The target is a toxin from Betaproteobacteria, possibly a single domain of the full protein. The binding site lies on its helices, where leucines and a tryptophan sit among acidic side chains.

Target sequence: MLRIRFTNSAEADLLELWLTIAEENLVAADESLDSIQSTVSLLATQPEMGRARPELANGLRCFPTRTSYIIFYMLDKDGLLVVRMLHHARDIDADYFS

Starting design, an 85-residue minibinder: NRRLEKAERILRVLKKALKRPGQDEDRLQFIISLILHYMPQEEPQSDEFQEVLELKDDKPLSGIEALKLVIEALEEVIEEKKKKQ

Predicted starting complex, target first:
Amino acid sequence: MLRIRFTNSAEADLLELWLTIAEENLVAADESLDSIQSTVSLLATQPEMGRARPELANGLRCFPTRTSYIIFYMLDKDGLLVVRMLHHARDIDADYFS
Amino acid sequence: NRRLEKAERILRVLKKALKRPGQDEDRLQFIISLILHYMPQEEPQSDEFQEVLELKDDKPLSGIEALKLVIEALEEVIEEKKKKQ
């Protein structure tokens, strides 16, 4: 199982995700956070499950969660690095990964 | 401004969380850690969040105790920003 790390941008995305859902339903927000943590743990065991997105950034992969958010991650010497968590409805381009 | 609006938004949500019974301790600590990493970057001239971080380092706080301190820090930051307008 790979070591898991989050960039500062990914942590900010997590907070925004939690706040957005929690404004409507605190239980749903907590469940969404649990689902995301479970998904990241699964990816740490099988990191090839995510779809490669080289057009967005070198080495970038993405994997949808059960929420409306997509996990964007990379593999490096230290393991699995979560770089962004973005809503699937966004117009996602390479600028999100600079 | 956008930073004041975000701080007020966070405060509203945390006050709701404080009133909710049966809080999961690990989840509450995780959310607090996200806020304590995020808010100093948005409010670098503010000492209020640094004071909460120092208190947490000095002794173990329950998630509810830490949540109350973060709420108090947010209220102080919001009040200070309104005075400077």
């Amino acid at each position: 199982m790979l070591r898991i790390r989050f960039t500062n941008s990914a942590e900010a995305d997590l907070l925004e995700l939690w706040l957005t859902i929690a404004e409507e339903n605190l239980v749903a927000a907590d469940e969404s956070l649990d689902s995301i943590q479970s998904t990241v743990s699964l990816l740490a065991t099988q990191p090839e499950m995510g779809r490669a997105r080289p057009e967005l950034a070198n080495g970038l992969r993405c994997f949808p969660t059960r929420t409306s958010y997509i996990i964007f991650y990379m593999l490096d010497k230290d393991g699995l690095l979560v770089v962004r968590m973005l809503h699937h409805a966004r117009d996602i381009d390479a600028d999100y990964f600079s | 401004n956008r930073r004041l609006e975000k701080a007020e938004r966070i405060l509203r949500v945390l006050k709701k969380a404080l009133k909710r019974p049966g809080q999961d301790e690990d989840r509450l600590q995780f959310i607090i850690s996200l806020i304590l990493h995020y808010m100093p970057q948005e409010e670098p001239q503010s000492d209020e969040f640094q004071e909460v971080l120092e208190l947490k380092d000095d002794k173990p706080l329950s998630g509810i105790e830490a949540l109350k301190l973060v709420i108090e820090a947010l209220e102080e930051v919001i009040e200070e920003k309104k005075k400077k307008q």

All structures and outcomes here are predictions, with no measured affinities behind them. Each candidate is built on and compared with the baseline, the best design so far. Substituted residues belong to the binder, and the partners they touch belong to the target.

Q: Ile10, in the binder's first helix, rests against target Leu19. What does Ile10Val do?

A: The predicted effect is neutral, and the baseline stays. Valine still reaches Leu19, so the extra carbon of isoleucine seems dispensable.

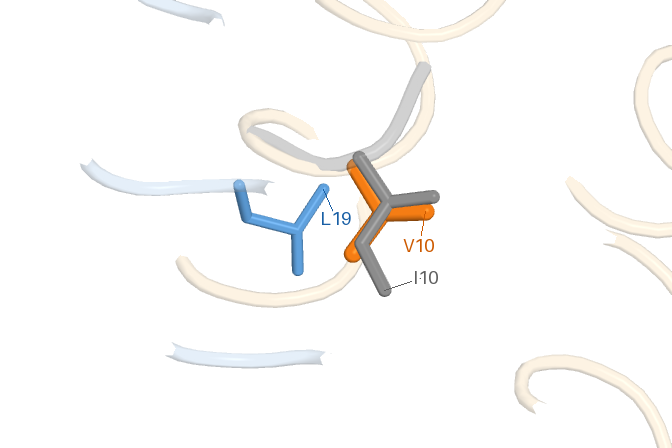
Ile10Val beside target Leu19, with the old side chain gray, the new one orange and target residues blue. Throughout, dashed lines are the polar contacts of just the one model drawn; only those that persist from model to model count as bonds in the text.

Q: Lys6 forms a salt bridge with Glu16, while Arg9 pairs with Glu16 and Glu23 and hydrogen-bonds to Thr20. Val13 touches Trp18, Leu19 and Glu23, and Phe30, in the second helix, touches Leu14 and Leu33. How does Lys6Tyr/Arg9Asn/Val13Leu/Phe30Met fare?

A: It is strongly disfavored by the calculation, which finds no reliable binding arrangement. Lost charge pairs or crowding at position 13 could contribute, but no single substitution can be blamed.

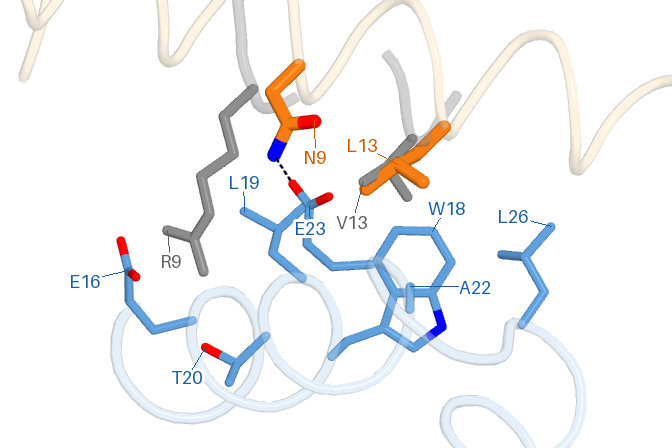
Val13Leu and Arg9Asn near target Glu16, Trp18, Leu19 and Glu23.

Q: Lys16 grazes Glu23 and Leu26, Arg27 pairs with Asp30 and Asp34, Phe30 meets Leu14 and Leu33, and Ile35 meets Leu15. What follows from Lys16Met/Arg27Tyr/Phe30Trp/Ile35Met?

A: This candidate is expected to be a much weaker binder, and its placement is uncertain. Removing positive charges while adding bulk may suit this acidic surface poorly.

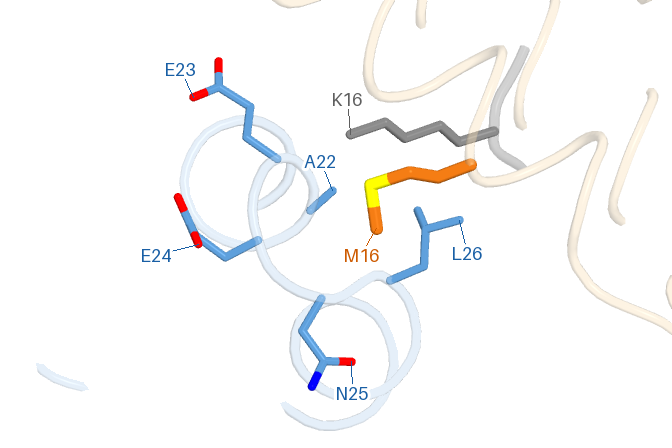
Lys16Met near target Glu23 and Leu26.

Q: Leu34, in the second helix, lies against Glu11, Leu14 and Leu15. What about Leu34Tyr?

A: It is predicted to destabilize the complex. Tyrosine keeps those partners, but binder Lys6 loses its salt bridge, binder Leu14 leaves Trp18, and binder Arg20 leaves Leu26. Although binder Val13 gains Ala22, the larger ring seems to disturb the overall fit.

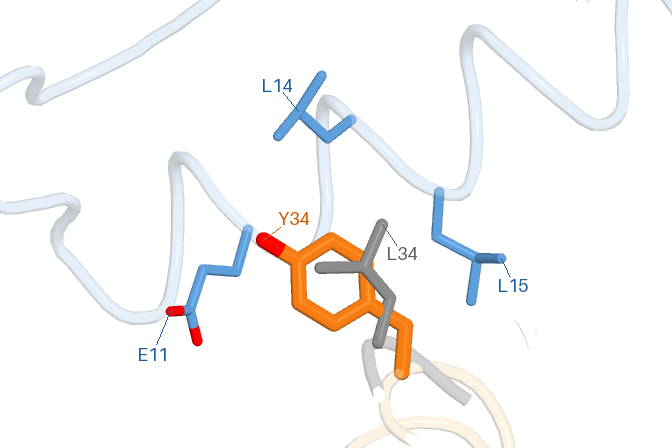
Leu34Tyr with target Glu11, Leu14 and Leu15.

Q: Lys6 pairs with Glu16, and the loop residue Arg20 pairs with Asp30 and touches Leu26. Phe30 contacts Leu14 and Leu33, and Tyr38 contacts Ala12 and Leu15. How does Lys6Ile/Arg20Leu/Phe30Leu/Tyr38Gln compare?

A: It is far inferior by the score, with no dependable model of the complex. Charge pairing and aromatic packing are removed together, so their effects cannot be separated.

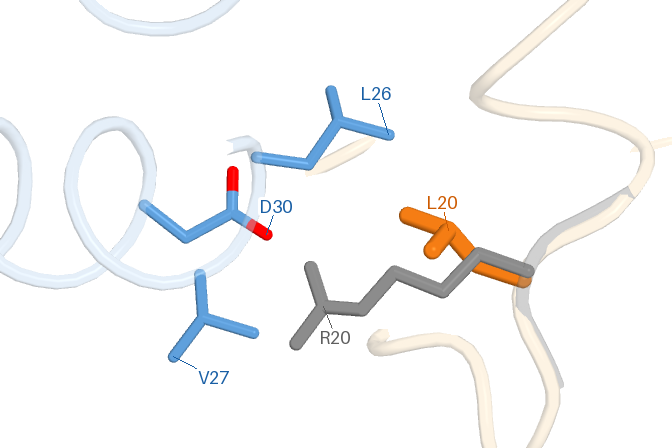
Arg20Leu, overlaid on the baseline's pose, near target Leu26, Val27 and Asp30.

Q: Arg9 engages Glu16, Thr20 and Glu23. What happens with Arg9Ala alone?

A: The calculation has no clear preference, so the baseline stands. Alanine only brushes Glu23, while binder Val13 gains Ala22. Exposed salt bridges often contribute little because water competes for the charges, which may apply here.

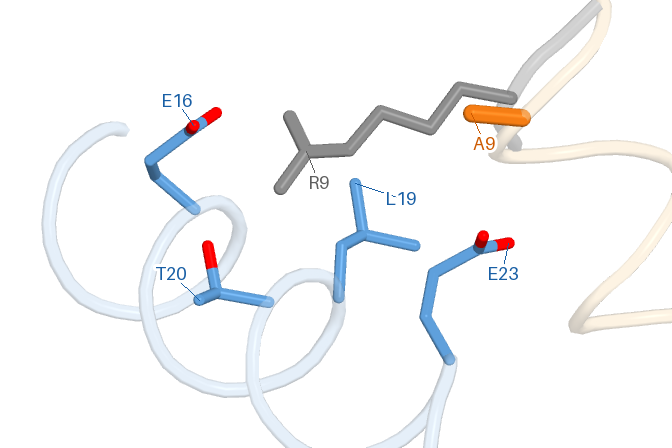
Arg9Ala facing target Glu16, Leu19, Thr20 and Glu23.

Q: Val13 sits against Trp18, Leu19 and Glu23. What is the effect of Val13Trp?

A: The predicted effect is strongly negative. Tryptophan touches Trp18 and Leu19 but not Glu23, and binder Leu14 loses Trp18, though binder Arg27 gains Leu33. The space is probably too tight for a large ring.

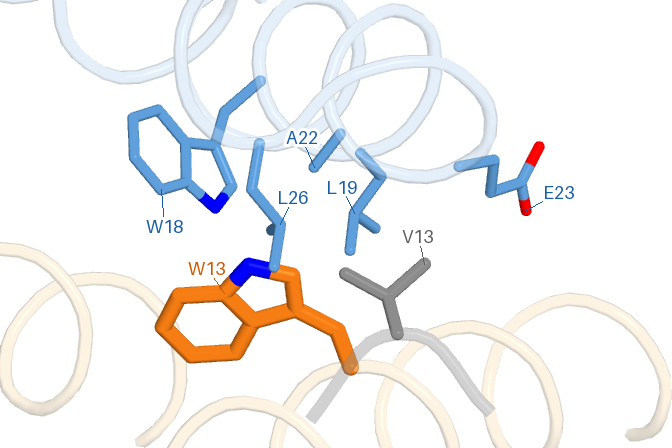
Val13Trp among target Trp18, Leu19, Ala22 and Glu23.

Q: At the same position, facing the same partners, what does Val13Asp do?

A: It is predicted to destabilize the complex severely, and no convincing pose emerges. Aspartate is small, but it would likely bury a charge against nonpolar side chains, close to the negative Glu23.

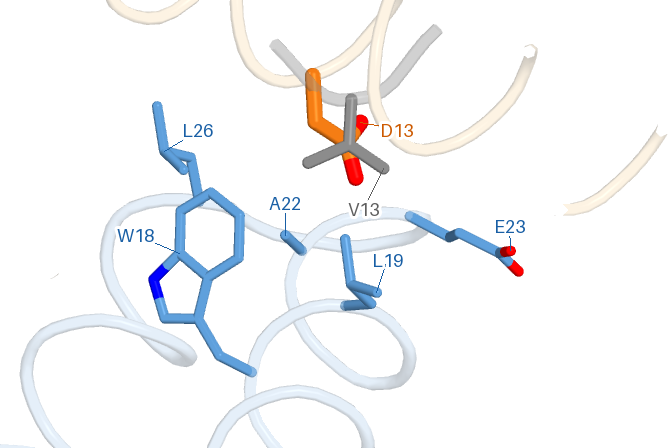
Val13Asp among target Trp18, Leu19, Ala22 and Glu23.

Q: Arg20 reaches from its loop to Leu26 and Asp30. How does Arg20Ala fare?

A: It is about level by the score and is not kept. Alanine skims Leu26, the salt bridge is gone, and binder Arg27 gains Leu33. This loop's charge pair appears optional.

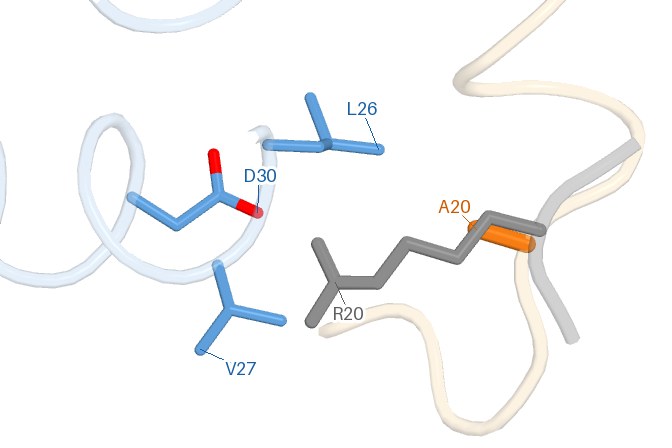
Arg20Ala near target Leu26, Val27 and Asp30.

Q: Arg12, in the first helix, makes only glancing contact with Glu23. What does Arg12Lys bring?

A: It is favored by the calculation and becomes the baseline. Lysine has no lasting target contact. Binder Lys6 and Arg9 gain Leu19 and binder Val13 gains Ala22, while Arg9 loses its hydrogen bond to Thr20. The helix may settle more snugly, but direct contacts do not explain the gain.

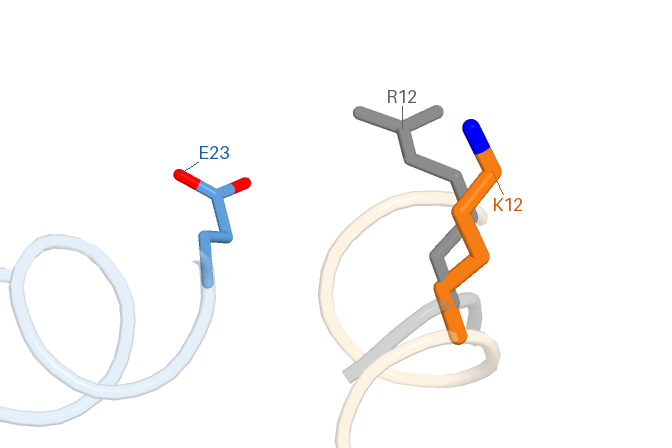
Arg12Lys near target Glu23.

Q: Along the second helix, Arg27 pairs with Asp30 and Asp34, Ile31 touches Trp18 and Leu33, Ile35 touches Leu15, and Gln41 touches Asn8. What comes of Arg27Lys/Ile31Phe/Ile35Val/Gln41Arg?

A: A much weaker binder is expected. Lys27 keeps only Asp30, Phe31 keeps only Trp18, and Val35 and Arg41 make no steady contact. Binder Leu34 trades Glu11 and Leu14 for Trp18, suggesting that the combination shifts the helix into a poorer fit.

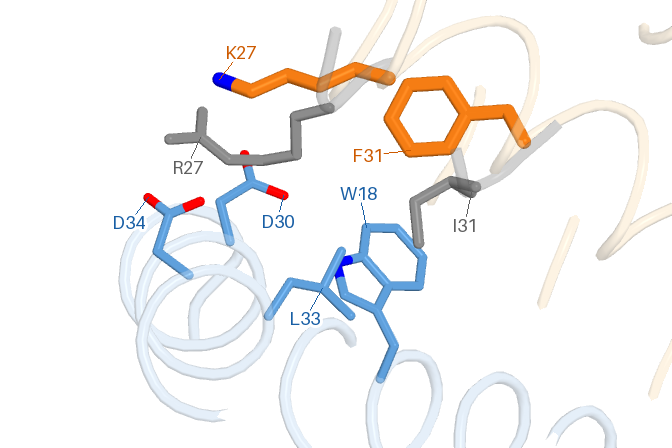
Arg27Lys and Ile31Phe with target Trp18, Asp30, Leu33 and Asp34.

Q: Arg20 contacts Leu26 and Asp30, Phe30 contacts Leu14 and Leu33, Ile31 contacts Trp18 and Leu33, and His37 grazes Glu11. How does Arg20Asn/Phe30Met/Ile31Asp/His37Lys compare?

A: Predicted stability is essentially unchanged, and the baseline remains. Asn20 disengages, Met30 touches Asp30 and Leu33, and Lys37 forms a salt bridge with Glu11. Asp31 hydrogen-bonds to Trp18 but lies near the like-charged Asp30, which binder Arg27 no longer pairs with. Gains and losses may cancel.

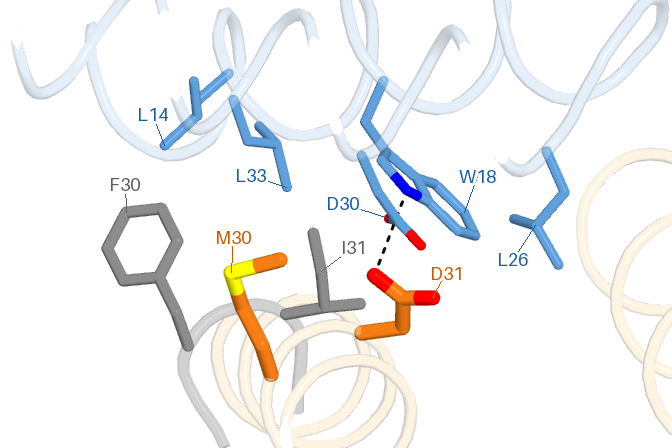
Ile31Asp and Phe30Met with target Leu14, Trp18, Asp30 and Leu33.

Q: In the current baseline, Tyr38 leans on Leu15. What does Tyr38Val do?

A: It is predicted to stabilize the complex and is carried forward. Valine reaches Glu11 and Ala12 as well as Leu15, and binder Gln41 hydrogen-bonds to Asn8. Binder Lys6 loses Leu19, and binder Arg27 loses its salt bridge with Asp30. A compact side chain probably lets this end of the helix sit closer.

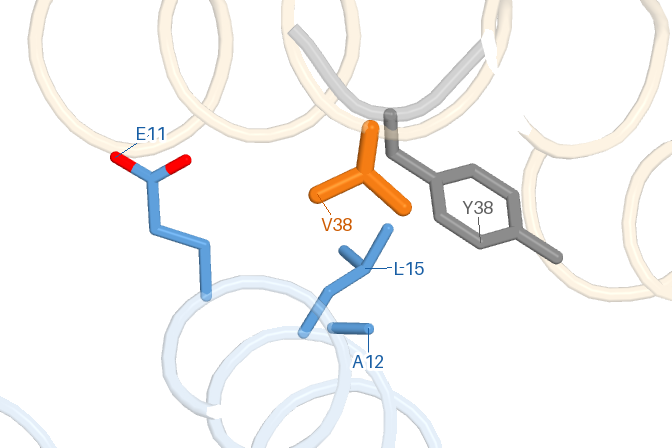
Tyr38Val with target Glu11, Ala12 and Leu15.

Q: Phe30 lies against Leu14 and Leu33. What about Phe30Ile?

A: The score hardly distinguishes the two, so phenylalanine stays. Isoleucine only grazes Leu33, while binder Ala17 gains Leu26. The aromatic ring does not appear essential.

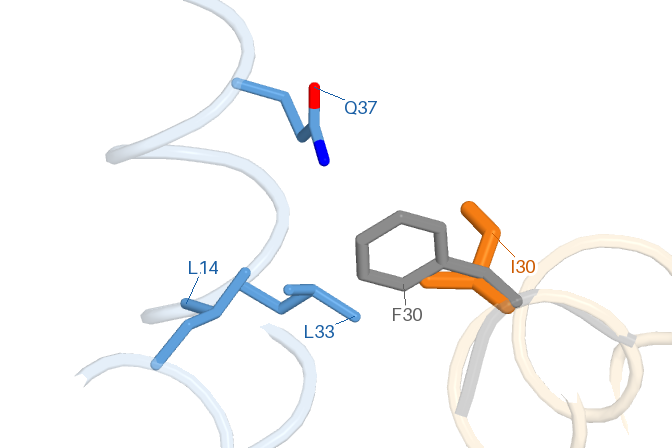
Phe30Ile near target Leu14, Leu33 and Gln37.

Q: Arg9 pairs with Glu16 and Glu23 and touches Leu19, while Leu34 meets Glu11, Leu14 and Leu15. Lys16 brushes Glu23, and His37 brushes Glu11. How does Arg9Glu/Lys16Arg/Leu34Thr/His37Arg fare?

A: The calculation strongly disfavors it. Glu9 puts a negative charge near Glu23, Thr34 loses Leu14, and binder Val38 loses Leu15. Repulsion and thinner packing plausibly outweigh the new bonds, from Arg16 to the backbone of Ala22 and Glu23 and from Arg37 to Asn8 and Glu11.

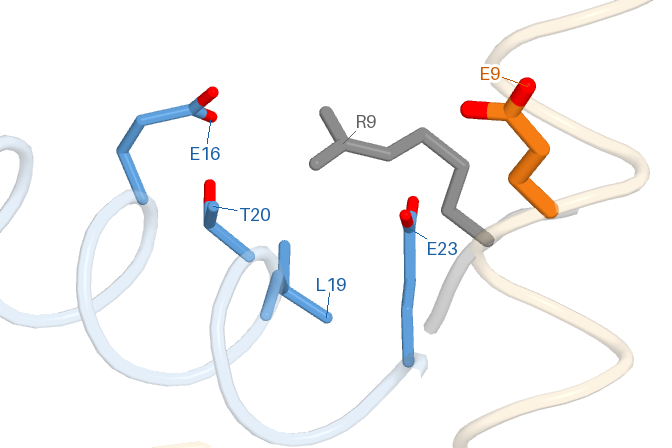
Arg9Glu facing target Glu16, Leu19, Thr20 and Glu23.

Q: Val13 touches Trp18, Leu19, Ala22 and Glu23. Ala17 grazes Leu26, His37 grazes Glu11, and Pro60, in a loop, has no steady partner. What results from Val13Ala/Ala17Val/His37Arg/Pro60Gly?

A: This candidate is superior by the score and becomes the baseline. Ala13 keeps only Trp18, Val17 contacts Trp18 and Leu26, and Arg37 forms a salt bridge with Glu11. Gly60 makes no lasting contact. Moving bulk one turn along the helix may improve the fit, but none of these substitutions is tested alone.

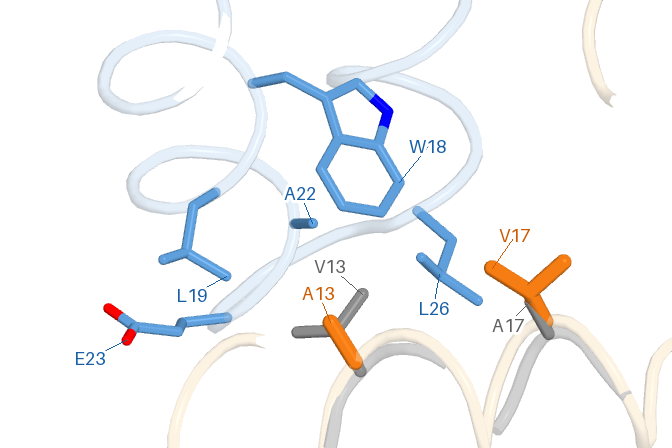
Val13Ala and Ala17Val with target Trp18, Leu19, Ala22, Glu23 and Leu26.

The best design overall carries Arg12Lys/Val13Ala/Ala17Val/His37Arg/Tyr38Val/Pro60Gly. It is expected to be a much stronger binder than the starting design, and its interface is modelled with confidence.

Final design: NRRLEKAERILKALKKVLKRPGQDEDRLQFIISLILRVMPQEEPQSDEFQEVLELKDDKGLSGIEALKLVIEALEEVIEEKKKKQ

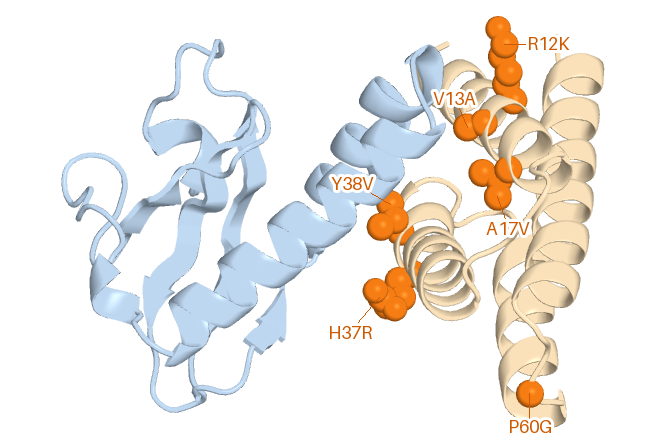
The final complex, with the target pale blue, the binder pale orange and side chains that differ from the start as orange spheres.

The predictions favor two helices presenting modest nonpolar side chains to the target's hydrophobic strip. Binder positions 10, 13, 17 and 31 cover target Leu19, Trp18 and Leu26, while 30, 34, 35 and 38 cover Leu14, Leu15 and Leu33. Position 13 does best small and nonpolar, with the alanine there accompanied by valine at 17. Leucine at 34 and valine at 38 are each preferred to tyrosine, whereas 10 and 30 tolerate smaller hydrophobic residues.

Around this strip, the favored design sets binder Lys6, Arg9, Arg20, Arg27 and Arg37 against the target's acidic residues, although Arg9 or Arg20 can be removed singly at little predicted cost. Lysine is preferred to arginine at 12. The calculations argue against tryptophan or aspartate at 13 and tyrosine at 34. Less certainly, since the evidence comes from combined substitutions, they also argue against a negative charge at 9 and against stripping away several positive charges at once.